User: How does a small helical binder cover a long, largely nonpolar surface while satisfying the polar groups along its edges? The target is a putative transcriptional regulator from Natrinema, possibly one domain of it.

Target: MGNKWDPVVIYRLLEHGSLRFSDLRKSTSGISSKSLSKSLKTLEENHLIERTVVSERPHHVTYRLTDHGEAIEPVIRAMEDWGDEYLCSMIKETKRGQEPTERDP

Starting 81-residue minibinder: SRRRVEEAIAEMRRRFAKIRAQIPPRFFKGLDKIVQELENLLLGALAAGMSEDSALQYFRSATDLAVDYASANVEIGKALQ

Structure prediction before any mutation:
Amino acid sequence: MGNKWDPVVIYRLLEHGSLRFSDLRKSTSGISSKSLSKSLKTLEENHLIERTVVSERPHHVTYRLTDHGEAIEPVIRAMEDWGDEYLCSMIKETKRGQEPTERDP
Amino acid sequence: SRRRVEEAIAEMRRRFAKIRAQIPPRFFKGLDKIVQELENLLLGALAAGMSEDSALQYFRSATDLAVDYASANVEIGKALQ
Repeated sequence: MGNKWDPVVIYRLLEHGSLRFSDLRKSTSGISSKSLSKSLKTLEENHLIERTVVSERPHHVTYRLTDHGEAIEPVIRAMEDWGDEYLCSMIKETKRGQEPTERDP
Repeated sequence: SRRRVEEAIAEMRRRFAKIRAQIPPRFFKGLDKIVQELENLLLGALAAGMSEDSALQYFRSATDLAVDYASANVEIGKALQ
């Protein structure tokens, strides 16, 4: 495990419950199909998500958190809270040393 | 055993100590909360009857996830400076 996308994938599944690969790709800006596949494989191997074949015809596969994956939620929220506070503060400090540029709405 | 659990927690704490050394003190409380929740995760899994091997694997996975996330954020913050 060492993919920056792993906590993002967990967070999307916490938010949305059960999602298809394409749904995860669309909801996760900037992720490549290769990186998403790697994250899903890693999370599944660690028993944090499960892959379910909903139907065979048409082929329909979804991903969802396991009980262990859901139990990680307090860790994920603490990570998000810290990360948002840290980066927001660092961005504000950078902007205080720079004049804002005009931009479209 | 208790020793493996204590060693895993100590290793997790050492990894976060390296991150802690790279951030201003005002962000310590939030980082320390992540450490607390990771320890709670392991102890909770053991209390719920999960085998020691499974609980440690689960804990290490969560720790790696959190360390990688925190490290990535620190690197972004450094780049902003």

Expert: This binder lays its second and third helices against target Ile72, Val75, Met79 and Trp82, with polar contacts to target Asn46, Ser89 and Glu93. Every structure and binding effect discussed here is computed, not measured. Each candidate is compared with the parent sequence, the best binder so far, and its substitutions carry forward only if it does better.

User: What does Arg26Tyr+Ala70Ile do?

Expert: Predicted binding is about the same. In helix 2, Tyr26 trades arginine's hydrogen bond to target Ser89 and salt bridge to Glu93 for a hydrogen bond to target Glu85. In helix 3, Ile70 touches target Trp82, as alanine does. Gains and losses may offset each other.

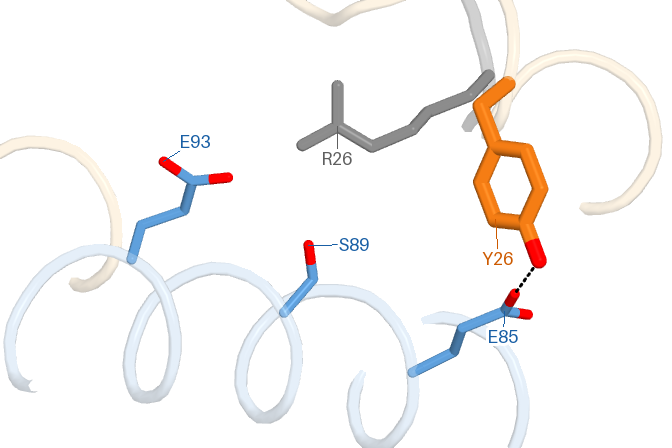
Arg26Tyr, with the old side chain gray, the new one orange, and target Glu85, Ser89 and Glu93 blue. Throughout, dashed lines are the polar contacts of just the one model drawn; the text goes by what most predictions agree on, which may be fewer bonds.

User: And Ala70Thr alone?

Expert: It matches the parent sequence in silico. Threonine still rests against target Trp82, suggesting room for a branched, somewhat polar side chain.

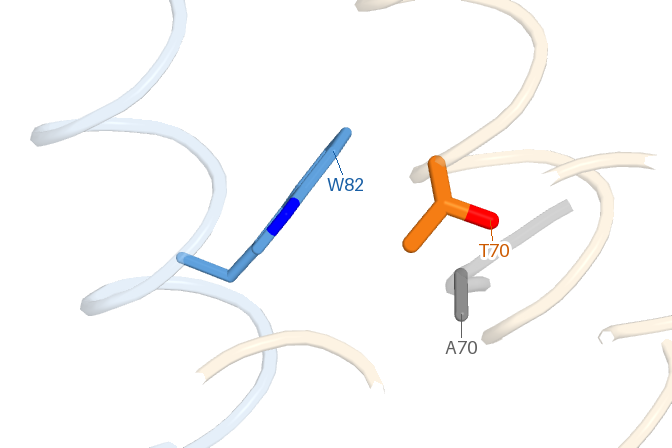
Ala70Thr beside target Trp82.

User: What about Asp68Asn in helix 3?

Expert: No real change is predicted. Aspartate only grazes target Met1, Gly2 and Asn3, and asparagine only Gly2, so this peripheral charge probably matters little.

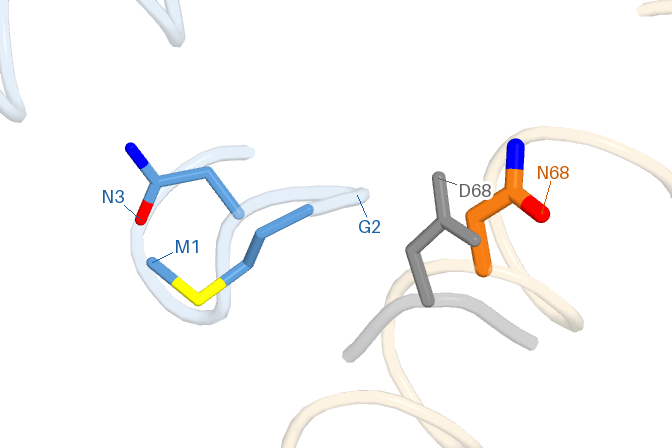
Asp68Asn with target Met1, Gly2 and Asn3.

User: How does Ile23Val, in the loop before helix 2, fare?

Expert: Computed binding holds steady. Isoleucine reaches target Trp82 and Tyr86, whereas the shorter valine keeps only Tyr86. Other binder residues still cover the tryptophan, perhaps cushioning the loss.

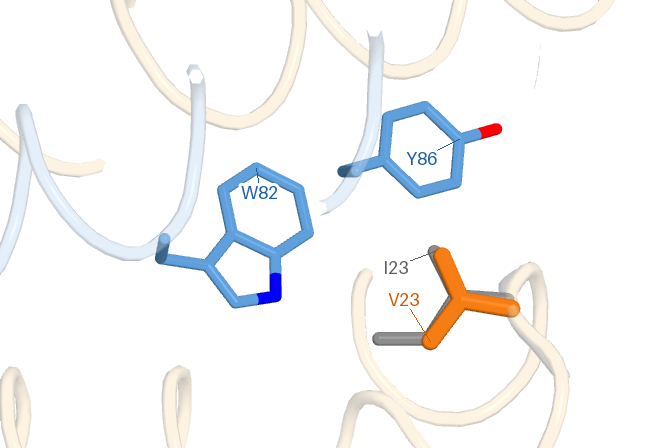
Ile23Val beside target Trp82 and Tyr86.

User: What happens with Gln57Lys+Asp68Asn?

Expert: This candidate is predicted to bind about equally well. Gln57, in helix 3, just brushes target Glu45 and Asn46, as Asp68 brushes the target's N-terminus. Neither replacement holds a lasting contact, but there seems little to lose.

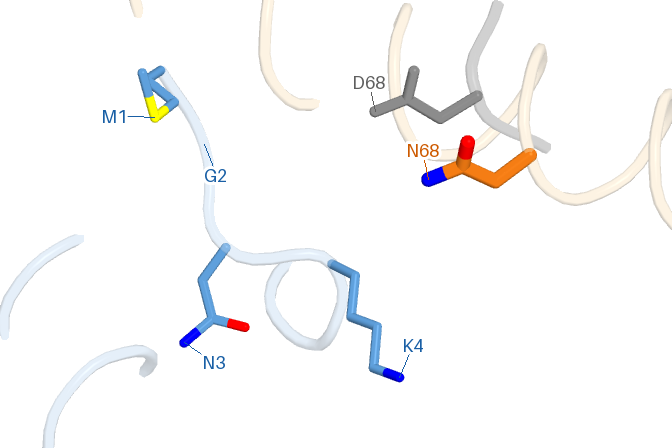
Asp68Asn with target Met1, Gly2, Asn3 and Lys4.

User: And Gly30Trp in helix 2?

Expert: The prediction hardly moves. Glycine scarcely reaches target Trp82, while the new indole lies against target Asp81, Trp82 and Glu85. Binder Phe27 loses its backbone hydrogen bond to target Trp82, which may cancel the added packing.

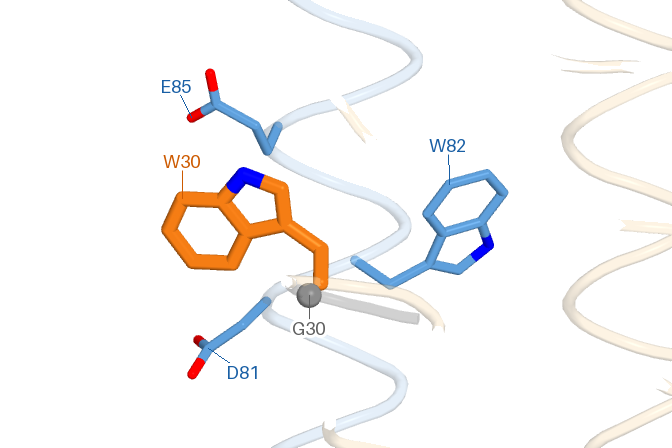
Gly30Trp with target Asp81, Trp82 and Glu85.

User: What does Ala17Gly+Tyr58Phe give?

Expert: A tie in silico. Position 17, in helix 1, stays off the interface. In helix 3, Phe58 keeps target Leu48 and exchanges tyrosine's contact with target His68, including a hydrogen bond to its backbone, for nonpolar Ile10 and Ile72. Binder Ser61 also loses its hydrogen bond to target Asn46, so packing may be compensating for polar losses.

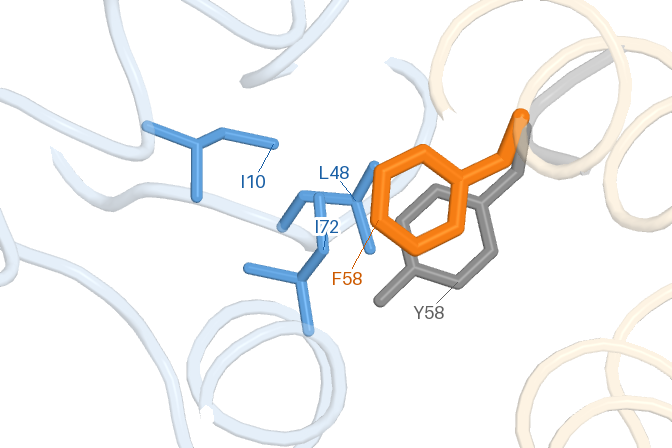
Tyr58Phe with target Ile10, Leu48 and Ile72, the old binder overlaid on the new pose.

User: How about Leu31Val in helix 2?

Expert: Expected binding is essentially unchanged. Both side chains meet target Trp82, so a smaller aliphatic group apparently suffices.

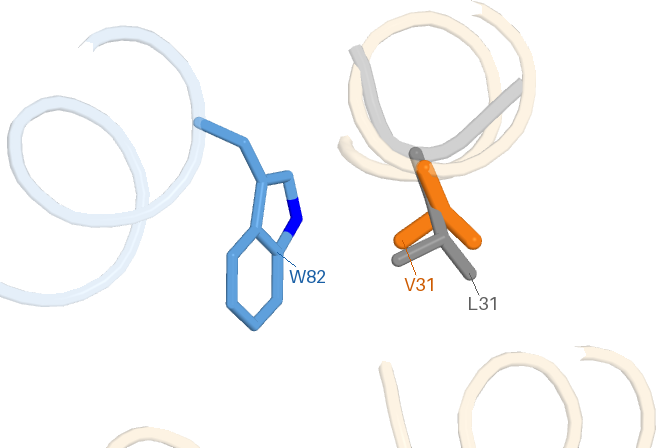
Leu31Val beside target Trp82.

User: And Arg26Phe+Leu65Val?

Expert: The pair performs like the parent sequence in silico. Phe26 leans on target Glu85, giving up the polar links to Ser89 and Glu93, which again look replaceable. In helix 3, Val65 retains target Pro7 but loses leucine's contact with Asp6.

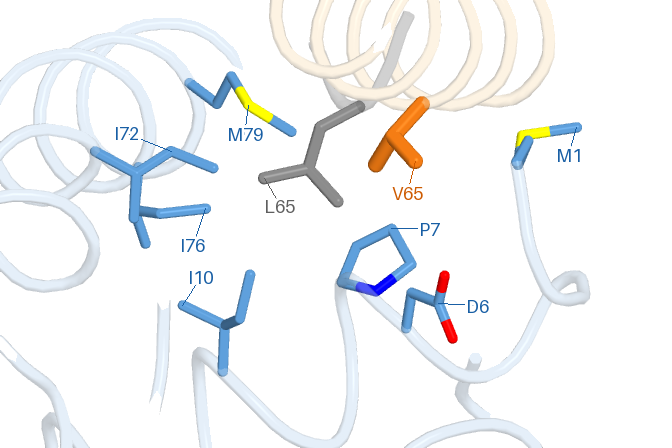
Leu65Val amid target residues including Asp6, Pro7, Ile76 and Met79.

User: What does Glu37His do in helix 2?

Expert: It leaves predicted binding about level. Histidine sits against target Pro74 and Val75 just as glutamate does, suggesting that this contact needs no negative charge.

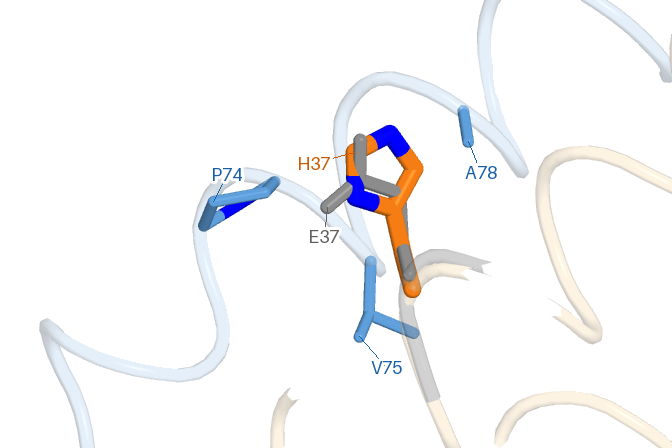
Glu37His with target Pro74, Val75 and Ala78.

User: What about Tyr58Val+Val74Leu, both in helix 3?

Expert: Little difference is predicted. Val58 loses the ring's hold on target Leu48 and His68 and only skims Leu48 and Ile72. Binder Leu74 turns a glancing contact with target Tyr86 into a steady one, possibly compensating.

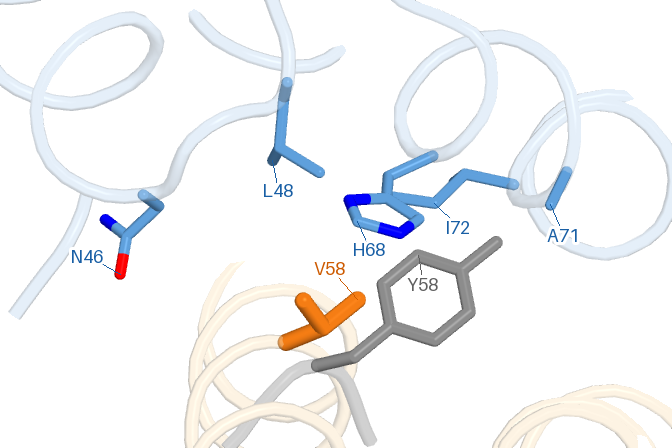
Tyr58Val with target Asn46, Leu48, His68, Ala71 and Ile72.

User: And Leu41Pro+Met50Phe?

Expert: This candidate comes out about even in silico. In helix 2, Pro41 gives up target Ala71, Ile72 and Val75, while Phe50, in the following loop, lets go of target His68. Proline also tends to disrupt helices. The contacts do not explain this tolerance.

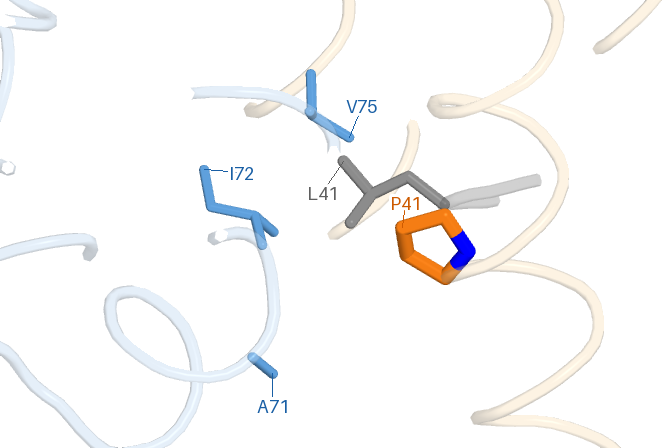
Leu41Pro with target Ala71, Ile72 and Val75.

User: How does Ile23Leu compare?

Expert: It is predicted to bind much like the parent sequence. Leucine preserves the contacts with target Trp82 and Tyr86, consistent with a site indifferent to where the side chain branches.

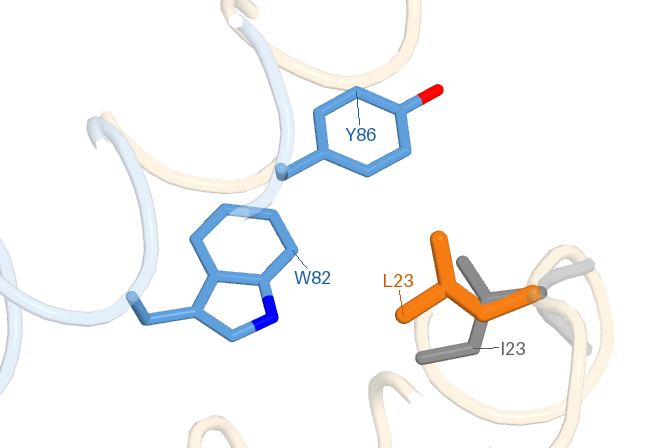
Ile23Leu beside target Trp82 and Tyr86.

User: What happens with Tyr58Phe+Tyr69Arg?

Expert: It is predicted to bind better and replaces the starting design as the parent sequence. Phe58 again leaves target His68 for the nonpolar group of Ile10, Leu48 and Ile72. Further along helix 3, Arg69 keeps target Met79 but drops Pro7, and binder Leu65 gains target Met79. Tyr58Phe is neutral alongside Ala17Gly, so arginine or the combination may be responsible, but neither substitution is tested alone.

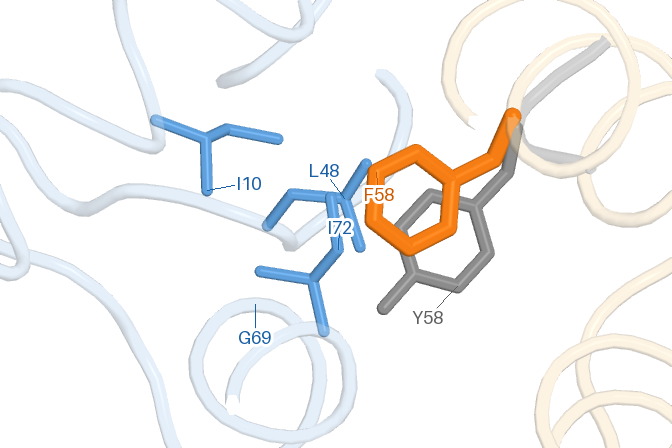
Tyr58Phe with target Ile10, Leu48, Gly69 and Ile72, the old binder overlaid on the new pose.

User: And Leu38Ala+Ser61Thr?

Expert: This candidate outperforms the parent sequence in silico, so both substitutions carry forward. Ala38, in helix 2, largely withdraws from target Val75. Thr61, in helix 3, adds target Asp6 to serine's contact with Pro7. Binder Phe58 gains target Gly69 and Ala71, and binder Leu65 gains target Ile76. Redistributing bulk may let helix 3 settle more snugly, though the credit cannot be divided.

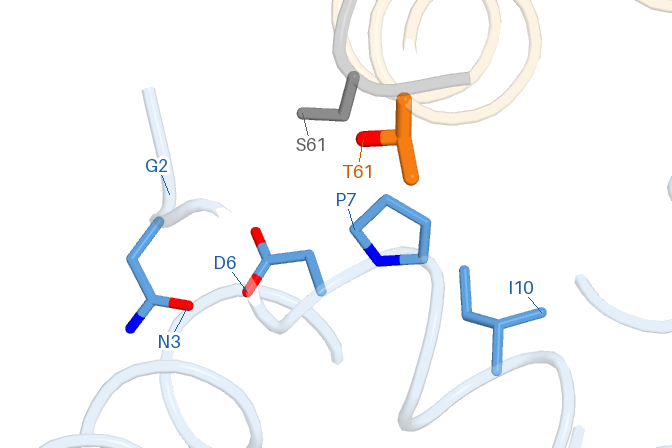
Ser61Thr with target Gly2, Asn3, Asp6, Pro7 and Ile10.

User: What does Glu37Leu+Gln57Thr do?

Expert: It is predicted to bind far worse and is dropped. Leu37 keeps target Val75 but loses Pro74, while Thr57 leaves target Met1 and hydrogen-bonds to Asn46. Binder Leu41 loses target Ile72, and binder Phe58 loses target Gly69. Disturbed packing may outweigh the new contacts, but either substitution could be the cause.

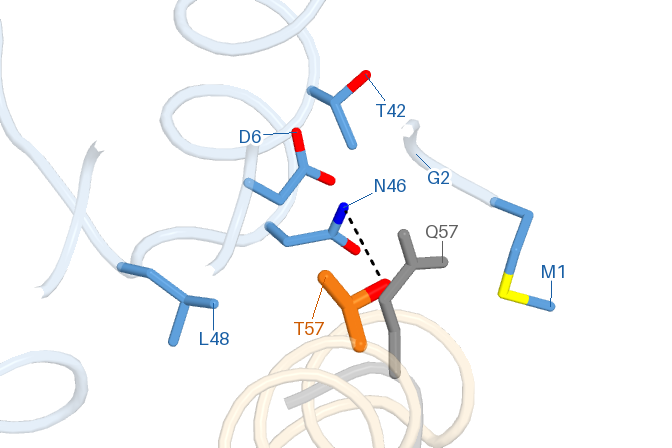
Gln57Thr amid target residues including Met1, Asp6 and Asn46.

User: And Gln57Tyr?

Expert: It outperforms by a wide margin in silico and becomes the parent sequence. Where glutamine touches target Met1, tyrosine nestles against target Thr42, Leu43, Asn46 and Leu48 and hydrogen-bonds to Asp6. The gain belongs to this single substitution, probably because the ring fills a partly nonpolar recess while its hydroxyl reaches a polar partner.

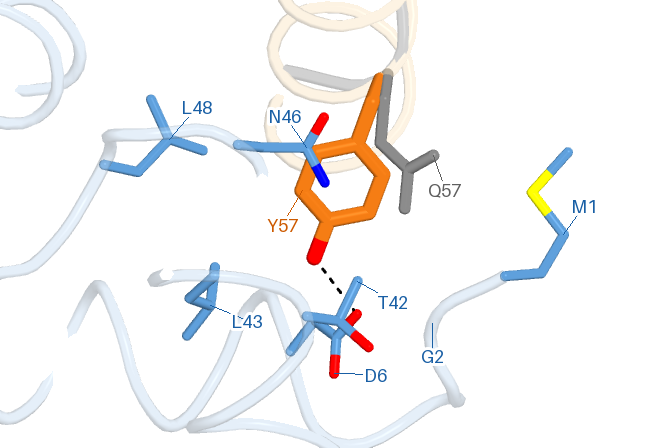
Gln57Tyr amid target residues including Asp6, Thr42, Leu43, Asn46 and Leu48.

User: What about Tyr57Lys?

Expert: Lysine underperforms badly in silico, so tyrosine stays. The ring's packing and the hydrogen bond to target Asp6 vanish, leaving faint contact with target Met1 and Asn46. A flexible, charged chain apparently cannot stand in for the ring, even near an aspartate.

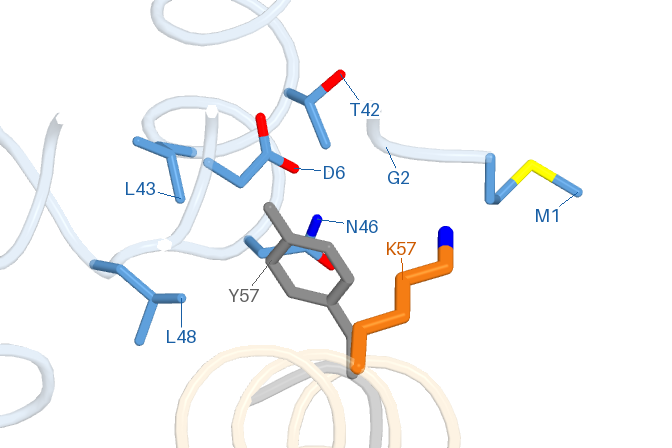
Tyr57Lys amid target residues including Met1, Asp6, Asn46 and Leu48.

User: And Arg69Lys+Asn73Phe in helix 3?

Expert: Predicted binding is comparable, and the parent sequence stands. Lys69 keeps target Met79 and adds Tyr11, while Phe73 keeps target Leu87 and adds Trp82 and Gly83. The extra contacts bring no evident benefit.

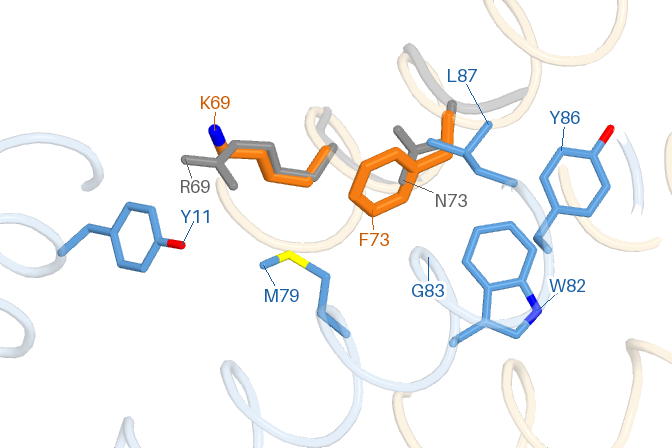
Arg69Lys+Asn73Phe with target Tyr11, Met79, Trp82, Gly83, Tyr86 and Leu87.

User: Which design is best overall?

Expert: The one carrying Leu38Ala+Gln57Tyr+Tyr58Phe+Ser61Thr+Tyr69Arg. It is predicted to bind far better than the start, with a confidently modelled interface.

Its sequence: SRRRVEEAIAEMRRRFAKIRAQIPPRFFKGLDKIVQEAENLLLGALAAGMSEDSALYFFRTATDLAVDRASANVEIGKALQ

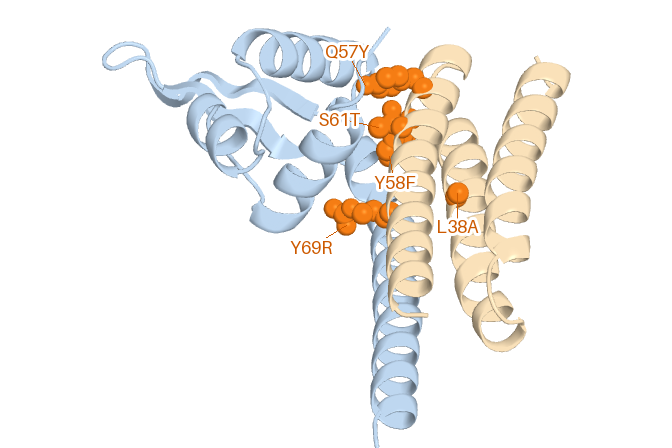
The final complex, with the target pale blue, the binder pale orange and side chains that differ from the start as orange spheres.

User: So what does this target want from a binder?

Expert: The predictions most clearly favor tyrosine at binder position 57, with its ring against target Thr42, Leu43, Asn46 and Leu48 and a hydrogen bond to Asp6. They also favor binder Phe58 with Arg69, and small Ala38 with Thr61, though only as pairs.

Nonpolar side chains carry much of the remaining modelled interface. Binder Leu41, Phe58 and Ala62 cover target Ile72, and binder Leu65 spans target Pro7, Ile76 and Met79. Binder Ile23, Phe27, Leu31, Ile34 and Ala70 surround target Trp82 and Tyr86, while binder Ile76 and Leu80 meet target Leu87, Met90 and Ile91. Modest size changes are tolerated at binder positions 23, 31 and 70, and the charges at 26 and 68 look optional in the starting design.

The predictions argue against replacing binder Tyr57 with lysine and against Glu37Leu+Gln57Thr. Extra aromatic bulk around the already covered target Trp82 earns no predicted gain, whereas a hydrogen-bonding ring between target Asp6 and Leu48 earns a large one.